Client: How does this 64-residue minibinder sit on its target, an orphan protein from Alteromonadales, or possibly one domain of it?

Target: MLVAHYIDAALNVAKNFEQLDNPLLQEYYLRRTHHEIINKMCDPLTHNAIRKQCLHQLHKPLLALKRFYISHNSRAKFLLLEREARILSHEFNPF

Starting design: MSLYDVEQAIQSAIESASDSGEKGELFTRISRLIREALESGDIDLDEAEELADRNFDEIVRALA

In silico complex, binder last:
């Protein structure tokens, strides 16, 4: 299964909870998707081709988290996640 | 309703959505189950996150 397909499906789950006005589950699935891609990118047992795919898709959950946190007046939560992702993507760059 | 009962209801909702192909009903059922359990005090926020985490891959694959 392509990483892009999995990430798109996971973000669509969060979109469903957004449509149901369930911000608790919306936030959870957005963060869980973000952490899943980060964990795979940083795992030394992950095949390098998969880690490259994770890096290419990293912006998708981050953009969705940005929209969510700004609309909920929680910009600081987003900036923390963006900073962490930038540090980890630089440290574990598979290229 | 106990944490176990809520999880069984979520599993039942996932199975029903897989059988019928009606994915929108899945998210409605999950949203209601967790919201009602939180409001009643049957589960707390940590337990709600655990329920979502245990079922994450199954729910994502239902849309895949």

Consultant: The binder's second and third helices lie against a largely helical surface, mixing hydrophobic packing with polar links. The structures are computed, and every verdict on binding is a prediction drawn from them, not a measurement.

Client: In binder helix 3, Phe56 rests against target Tyr6, Tyr29 and Arg32, and Leu63 against target Asn12 and Val13. Is Phe56→Leu/Leu63→Phe favourable or unfavourable for binding?

Consultant: Strongly unfavourable, by prediction, with no reliable placement on the target. Losing a ring among the tyrosines may hurt, as may extra bulk at 63.

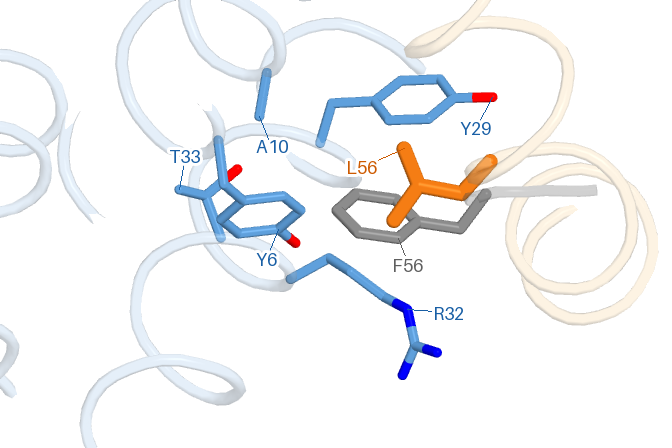
Phe56→Leu near target Tyr6, Tyr29 and Arg32, with the old side chain gray, the new one orange and target residues blue. Here and below, any dashes link polar atoms that lie close in one sampled model; some don't hold up in repeat predictions, and the text doesn't count them.

Client: Binder Asp53, in helix 3, hydrogen-bonds to target Tyr28 and forms a salt bridge with target Arg32. Following Asp53→Ser, how does binding compare with the running best?

Consultant: It is predicted to be worse. Serine hydrogen-bonds to target Arg32, but the salt bridge goes, and binder positions 49 and 53 both lose target Tyr28. Those losses probably explain the decline.

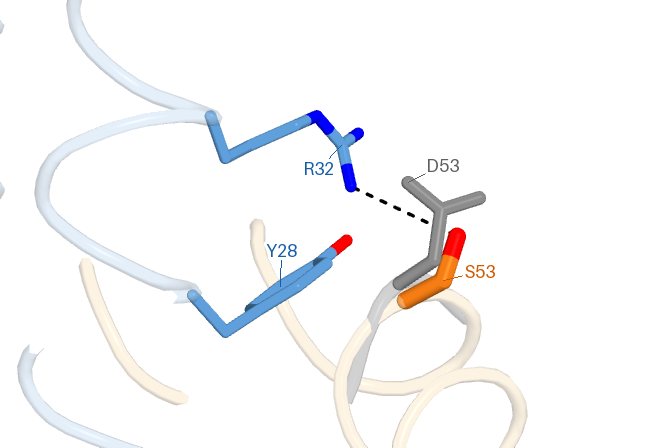
Asp53→Ser beside target Tyr28 and Arg32.

Client: Binder Phe27, in helix 2, covers target Val13, Asn16 and Phe17, while Ala52, in helix 3, meets target Tyr28 and Tyr29. Is Phe27→Gln/Ala52→Phe an improvement?

Consultant: No, it's a large predicted step backward, leaving the binder's position uncertain. Glutamine may suit the greasy patch poorly, or phenylalanine may overfill alanine's space.

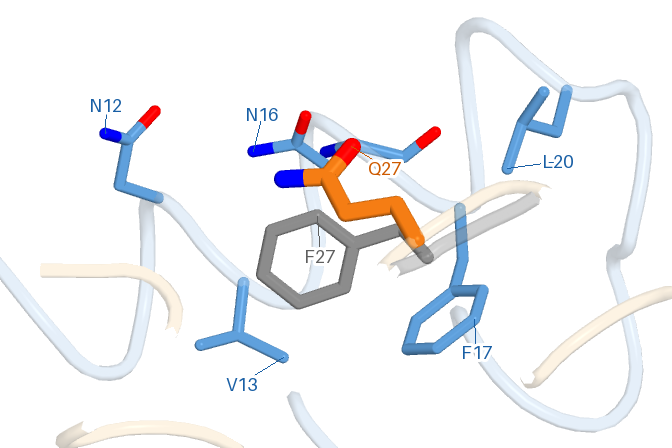
Phe27→Gln, overlaid on the earlier pose, near target Val13, Asn16 and Phe17.

Client: Binder Ile34, in helix 2, contacts target Leu25, and the binder's terminal Ala64 grazes target His5 and Ala9. Is Ile34→Leu/Ala64→Asn favourable or unfavourable?

Consultant: Very unfavourable in the model, and no convincing complex emerges. Leucine is just as hydrophobic, so its different branching could matter, but the asparagine could also be responsible.

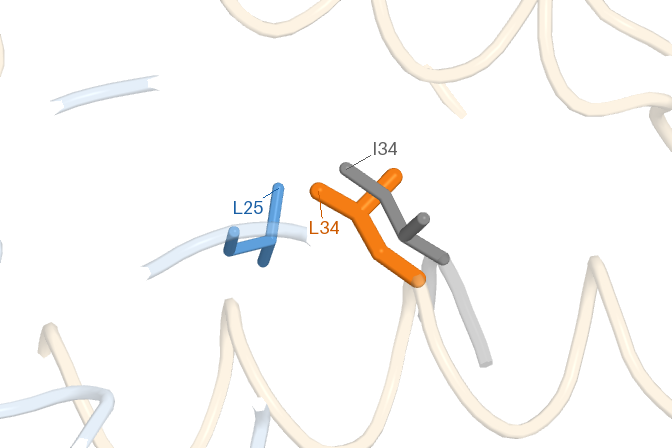
Ile34→Leu beside target Leu25.

Client: Binder Asp5, in helix 1, has no lasting target contact, while binder Leu63 touches target Asn12 and Val13. Following Asp5→Glu/Leu63→Met, how does the binder compare?

Consultant: It is predicted to bind better and becomes the running best. Met63 keeps both contacts and adds target Ala9, and binder Ala64 settles against target His5. Since Glu5 still makes no steady contact, flexible methionine is the likelier contributor, though neither change is tested alone.

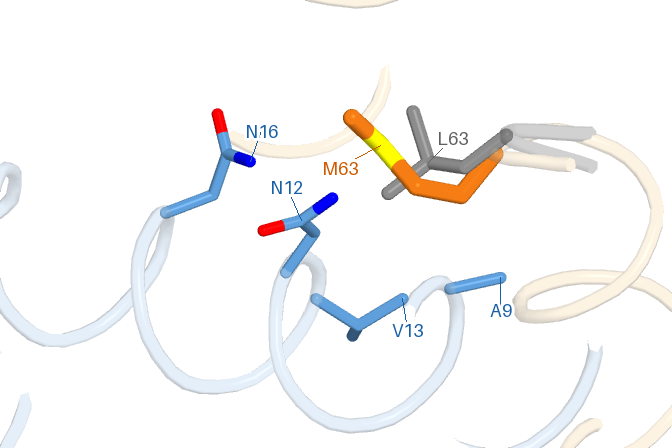
Leu63→Met among target Ala9, Asn12 and Val13.

Client: Binder Thr28, in helix 2, brushes target Leu20, and binder Phe56 lies against target Tyr6, Tyr29 and Arg32. Does Thr28→Trp/Phe56→Met improve on the running best?

Consultant: No, predicted binding falls sharply, without a dependable arrangement. Tryptophan may be too large for the edge, and methionine may be a poor substitute for a flat ring.

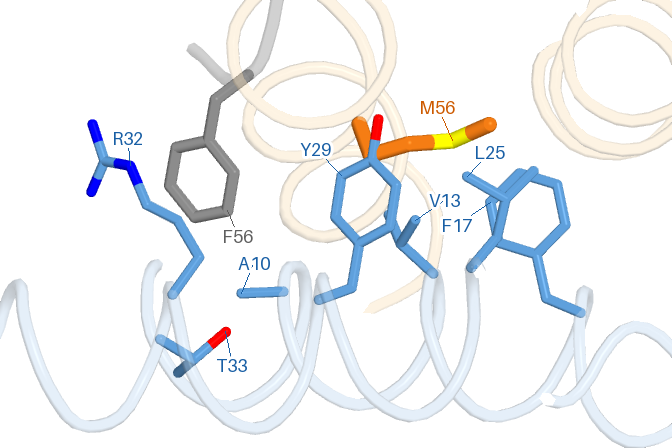
Phe56→Met, overlaid on the earlier pose, near target Tyr29 and Arg32.

Client: In binder helix 3, Leu45 touches target Leu24, and Val60 nestles against target Tyr6, Ala9 and Ala10. Is Leu45→Tyr/Val60→Glu favourable or unfavourable?

Consultant: Heavily unfavourable, according to the prediction, which cannot place the binder securely. Burying a charge in valine's nonpolar niche is a plausible cost, although the tyrosine's share is unknown.

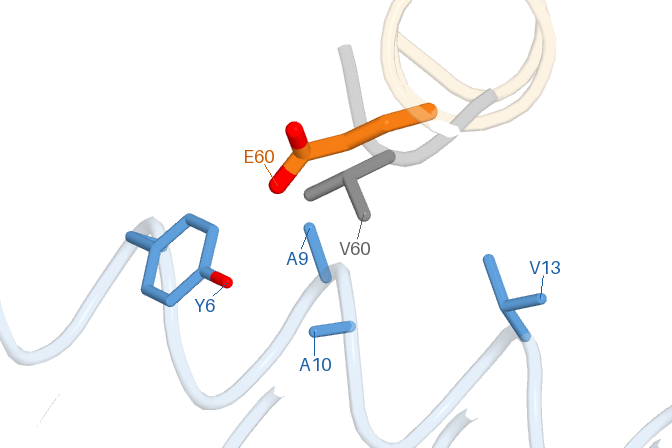
Val60→Glu facing target Tyr6, Ala9 and Ala10.

Client: Binder Thr28 skims target Leu20, and binder Asp53 links to target Tyr28 and Arg32. Following Thr28→Ser/Asp53→Ser, how does binding compare?

Consultant: It is predicted to be comparable, so the running best stays. Ser28 still skims target Leu20, and Ser53 hydrogen-bonds to both of aspartate's partners. Keeping target Tyr28 may be why serine is tolerated this time, but the binder also differs from the earlier serine variant at 5, 28 and 63.

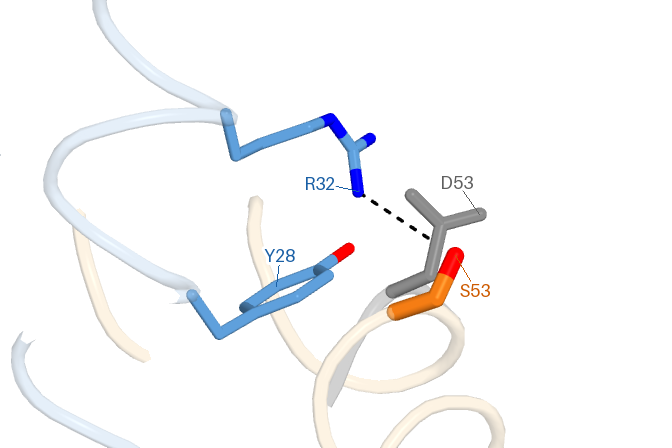
Asp53→Ser with target Tyr28 and Arg32.

Client: Binder Val60 sits against target Tyr6, Ala9 and Ala10. Is Val60→Met an improvement?

Consultant: No, it's a major setback in modelled binding. Methionine keeps those partners, and binder Arg35 gains a hydrogen bond to the backbone of target Leu20. However, binder Ala52, Asp57 and Ile59 lose their respective contacts with target Tyr29, Tyr6 and Val13. The longer side chain probably nudges helix 3 out of its close fit.

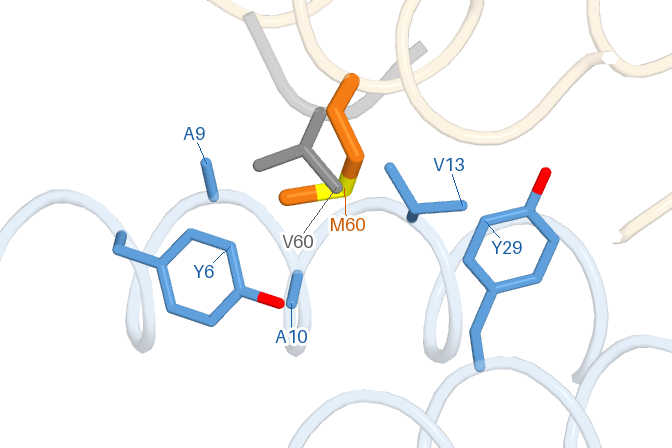
Val60→Met against target Tyr6, Ala9 and Ala10.

Client: In binder helix 3, Glu49 leans on target Tyr28, and Ala52 on target Tyr28 and Tyr29. Is Glu49→Leu/Ala52→Phe favourable or unfavourable?

Consultant: Markedly unfavourable as computed, with no trustworthy binding geometry. Both variants carrying Phe52 fare badly, suggesting little room there, though each includes another change.

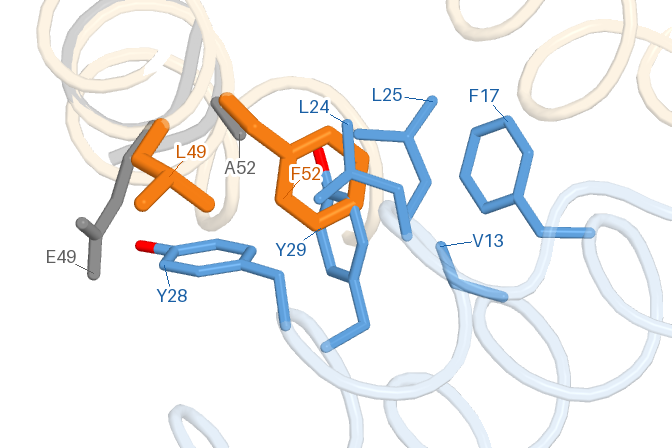
Glu49→Leu/Ala52→Phe, overlaid on the earlier pose, near target Leu24, Tyr28 and Tyr29.

Client: Binder Ser31, in helix 2, touches target Phe17 and hydrogen-bonds to target Asn22. Following Ser31→Ile, how does the binder compare?

Consultant: It is expected to bind far worse, and its placement is unresolved. This change stands alone: isoleucine removes the hydrogen-bonding hydroxyl and adds bulk where a small polar residue apparently fits.

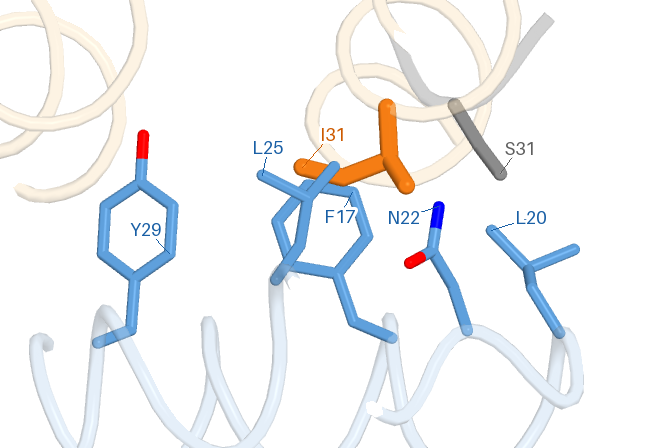
Ser31→Ile, overlaid on the earlier pose, near target Phe17 and Asn22.

Client: Binder Thr28 just reaches target Leu20, and binder Met63 spans target Ala9, Asn12 and Val13. Is Thr28→Asp/Met63→Ser an improvement?

Consultant: No, the prediction is a long step backward. Asp28 makes fuller contact with target Leu20, but Ser63 hardly reaches methionine's partners. Binder Ala64 also loses target His5, and binder Asp53 its backbone hydrogen bond with target Tyr28. Lost packing at the helix end seems the likelier cause, though the new charge may contribute.

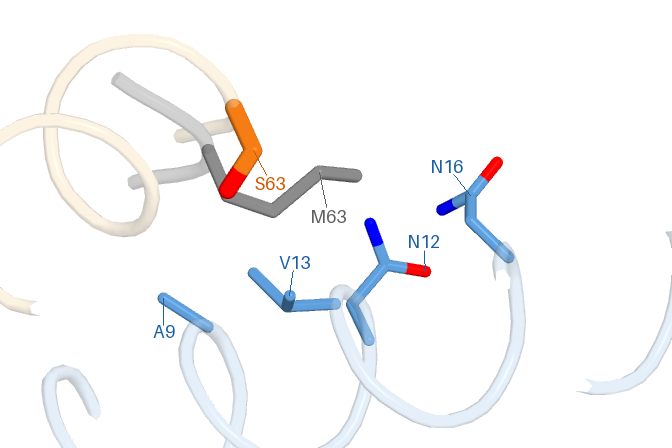
Met63→Ser beside target Ala9, Asn12 and Val13.

Client: Binder Phe27 covers target Val13, Asn16 and Phe17, and Ile59, in helix 3, now touches target Val13 and Tyr29. Is Phe27→Ile/Ile59→Tyr favourable or unfavourable?

Consultant: Deeply unfavourable in the prediction, with no settled complex to inspect. Both positions border target Val13, so a bulky tyrosine or isoleucine's branching near the backbone could disturb their shared packing.

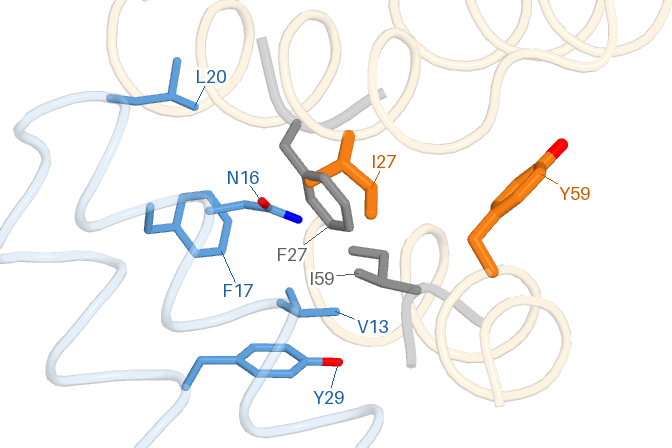
Phe27→Ile/Ile59→Tyr around target Val13, Phe17 and Tyr29.

Client: Binder Leu45 meets target Leu24, and binder Phe56 meets target Tyr6, Tyr29 and Arg32. Following Leu45→His/Phe56→Met, how does binding compare?

Consultant: It is modelled as much worse, without a credible fit. Another poor variant lacking Phe56 strengthens the suspicion that the ring matters, but histidine cannot be cleared.

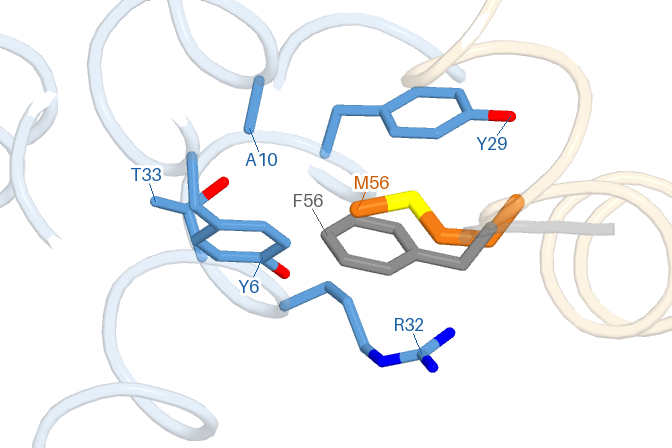
Phe56→Met among target Tyr6, Tyr29 and Arg32.

Client: Binder Leu45 rests on target Leu24, and binder Glu49 on target Tyr28. Is Leu45→Arg/Glu49→Leu an improvement?

Consultant: Yes, a predicted improvement, and both changes join the running best. Arg45 still contacts target Leu24, while Leu49 touches target Leu24 and Tyr28. Binder Asp53 gains packing against target Tyr28, although binder Phe56 loses target Tyr6. Leucine plausibly suits this hydrophobic patch better than glutamate, and arginine can pack with its stem while exposing its charge. Their shares are inseparable, but the result points toward Phe52 as the trouble in the earlier Leu49 variant.

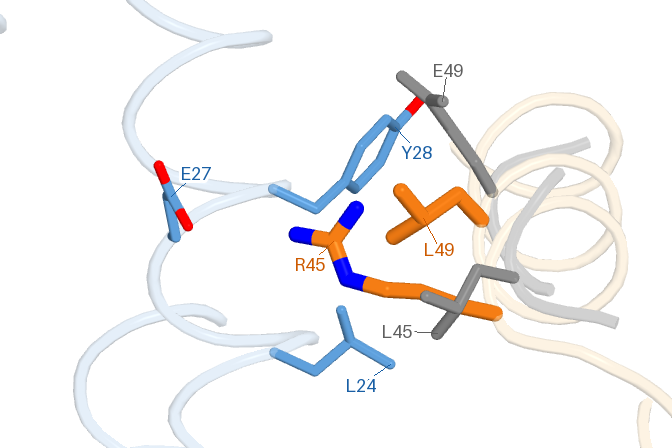
Leu45→Arg/Glu49→Leu beside target Leu24, Glu27 and Tyr28.

Client: Binder Leu49 bridges target Leu24 and Tyr28, and binder Phe56 now contacts target Tyr29 and Arg32. Is Leu49→Ile/Phe56→Glu favourable or unfavourable?

Consultant: Severely unfavourable for predicted binding, with no clear docking position. Glutamate could in principle pair with target Arg32, but that probably cannot replace aromatic packing. Altered branching at 49 may add to the cost.

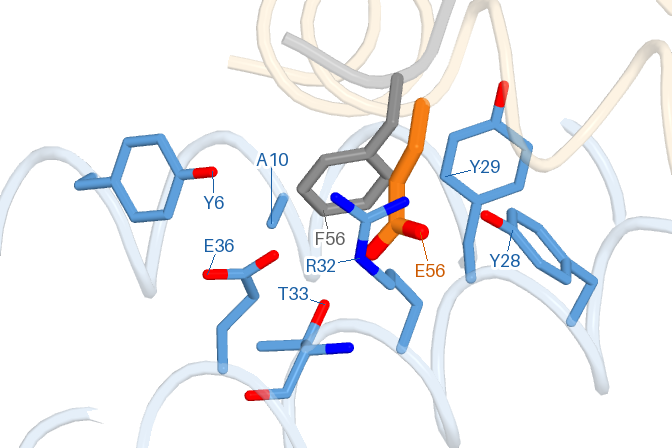
Phe56→Glu, overlaid on the earlier pose, near target Tyr6, Tyr29 and Arg32.

Client: Binder Phe27 lies over target Val13, Asn16 and Phe17. Following Phe27→Leu, how does the binder compare with the running best?

Consultant: It is predicted to bind better, and the change is kept. Leucine holds the same partners, and binder Thr28 closes onto target Leu20. Yet binder Ile30, Ala52 and Met63 lose target Phe17, Tyr29 and Ala9, respectively. The smaller side chain may seat more easily, but the contacts alone don't explain the gain.

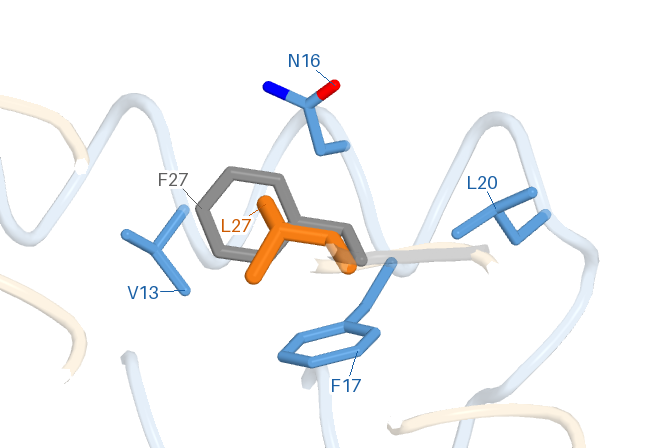
Phe27→Leu against target Val13, Asn16, Phe17 and Leu20.

Client: Which design is best overall?

Consultant: The one carrying Asp5→Glu/Phe27→Leu/Leu45→Arg/Glu49→Leu/Leu63→Met. It is predicted to bind far better than the start, and its interface is modelled with confidence.

Final design: MSLYEVEQAIQSAIESASDSGEKGELLTRISRLIREALESGDIDRDEALELADRNFDEIVRAMA

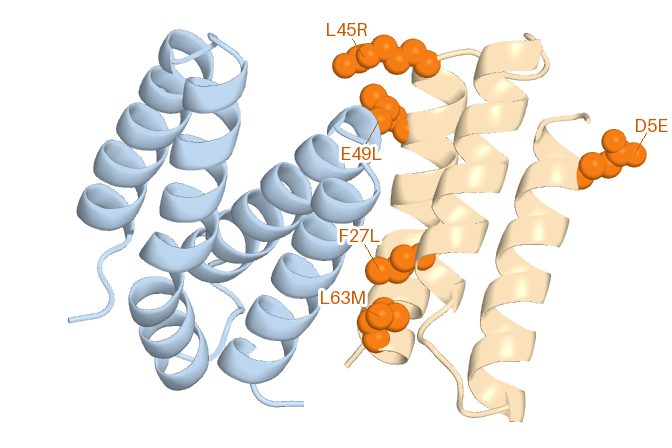
The whole final complex, with the target pale blue, the binder pale orange and side chains that differ from the start as orange spheres.

Client: What does this target want from a binder?

Consultant: The predictions favour closely sized hydrophobic side chains, supported by polar links. On binder helix 2, that means leucine at 27 against target Val13 and Phe17, a small hydrogen-bonding serine at 31, and probably isoleucine at 34 against target Leu25.

On helix 3, they favour Arg45 with Leu49 over target Leu24 and Tyr28, compact valine at 60, and a long, flexible side chain such as methionine at 63. Position 53 appears to need a polar group reaching both target Tyr28 and Arg32, which aspartate does more consistently than serine. Small Ala52, aromatic Phe56 and aliphatic Ile59 look worth keeping, though that evidence comes from paired changes.

The clearest things to avoid are isoleucine at 31 and methionine at 60, where added bulk sharply lowers predicted binding. The paired trials also caution against a ring at 52, losing the ring at 56, a charge at 60 and a short polar residue at 63.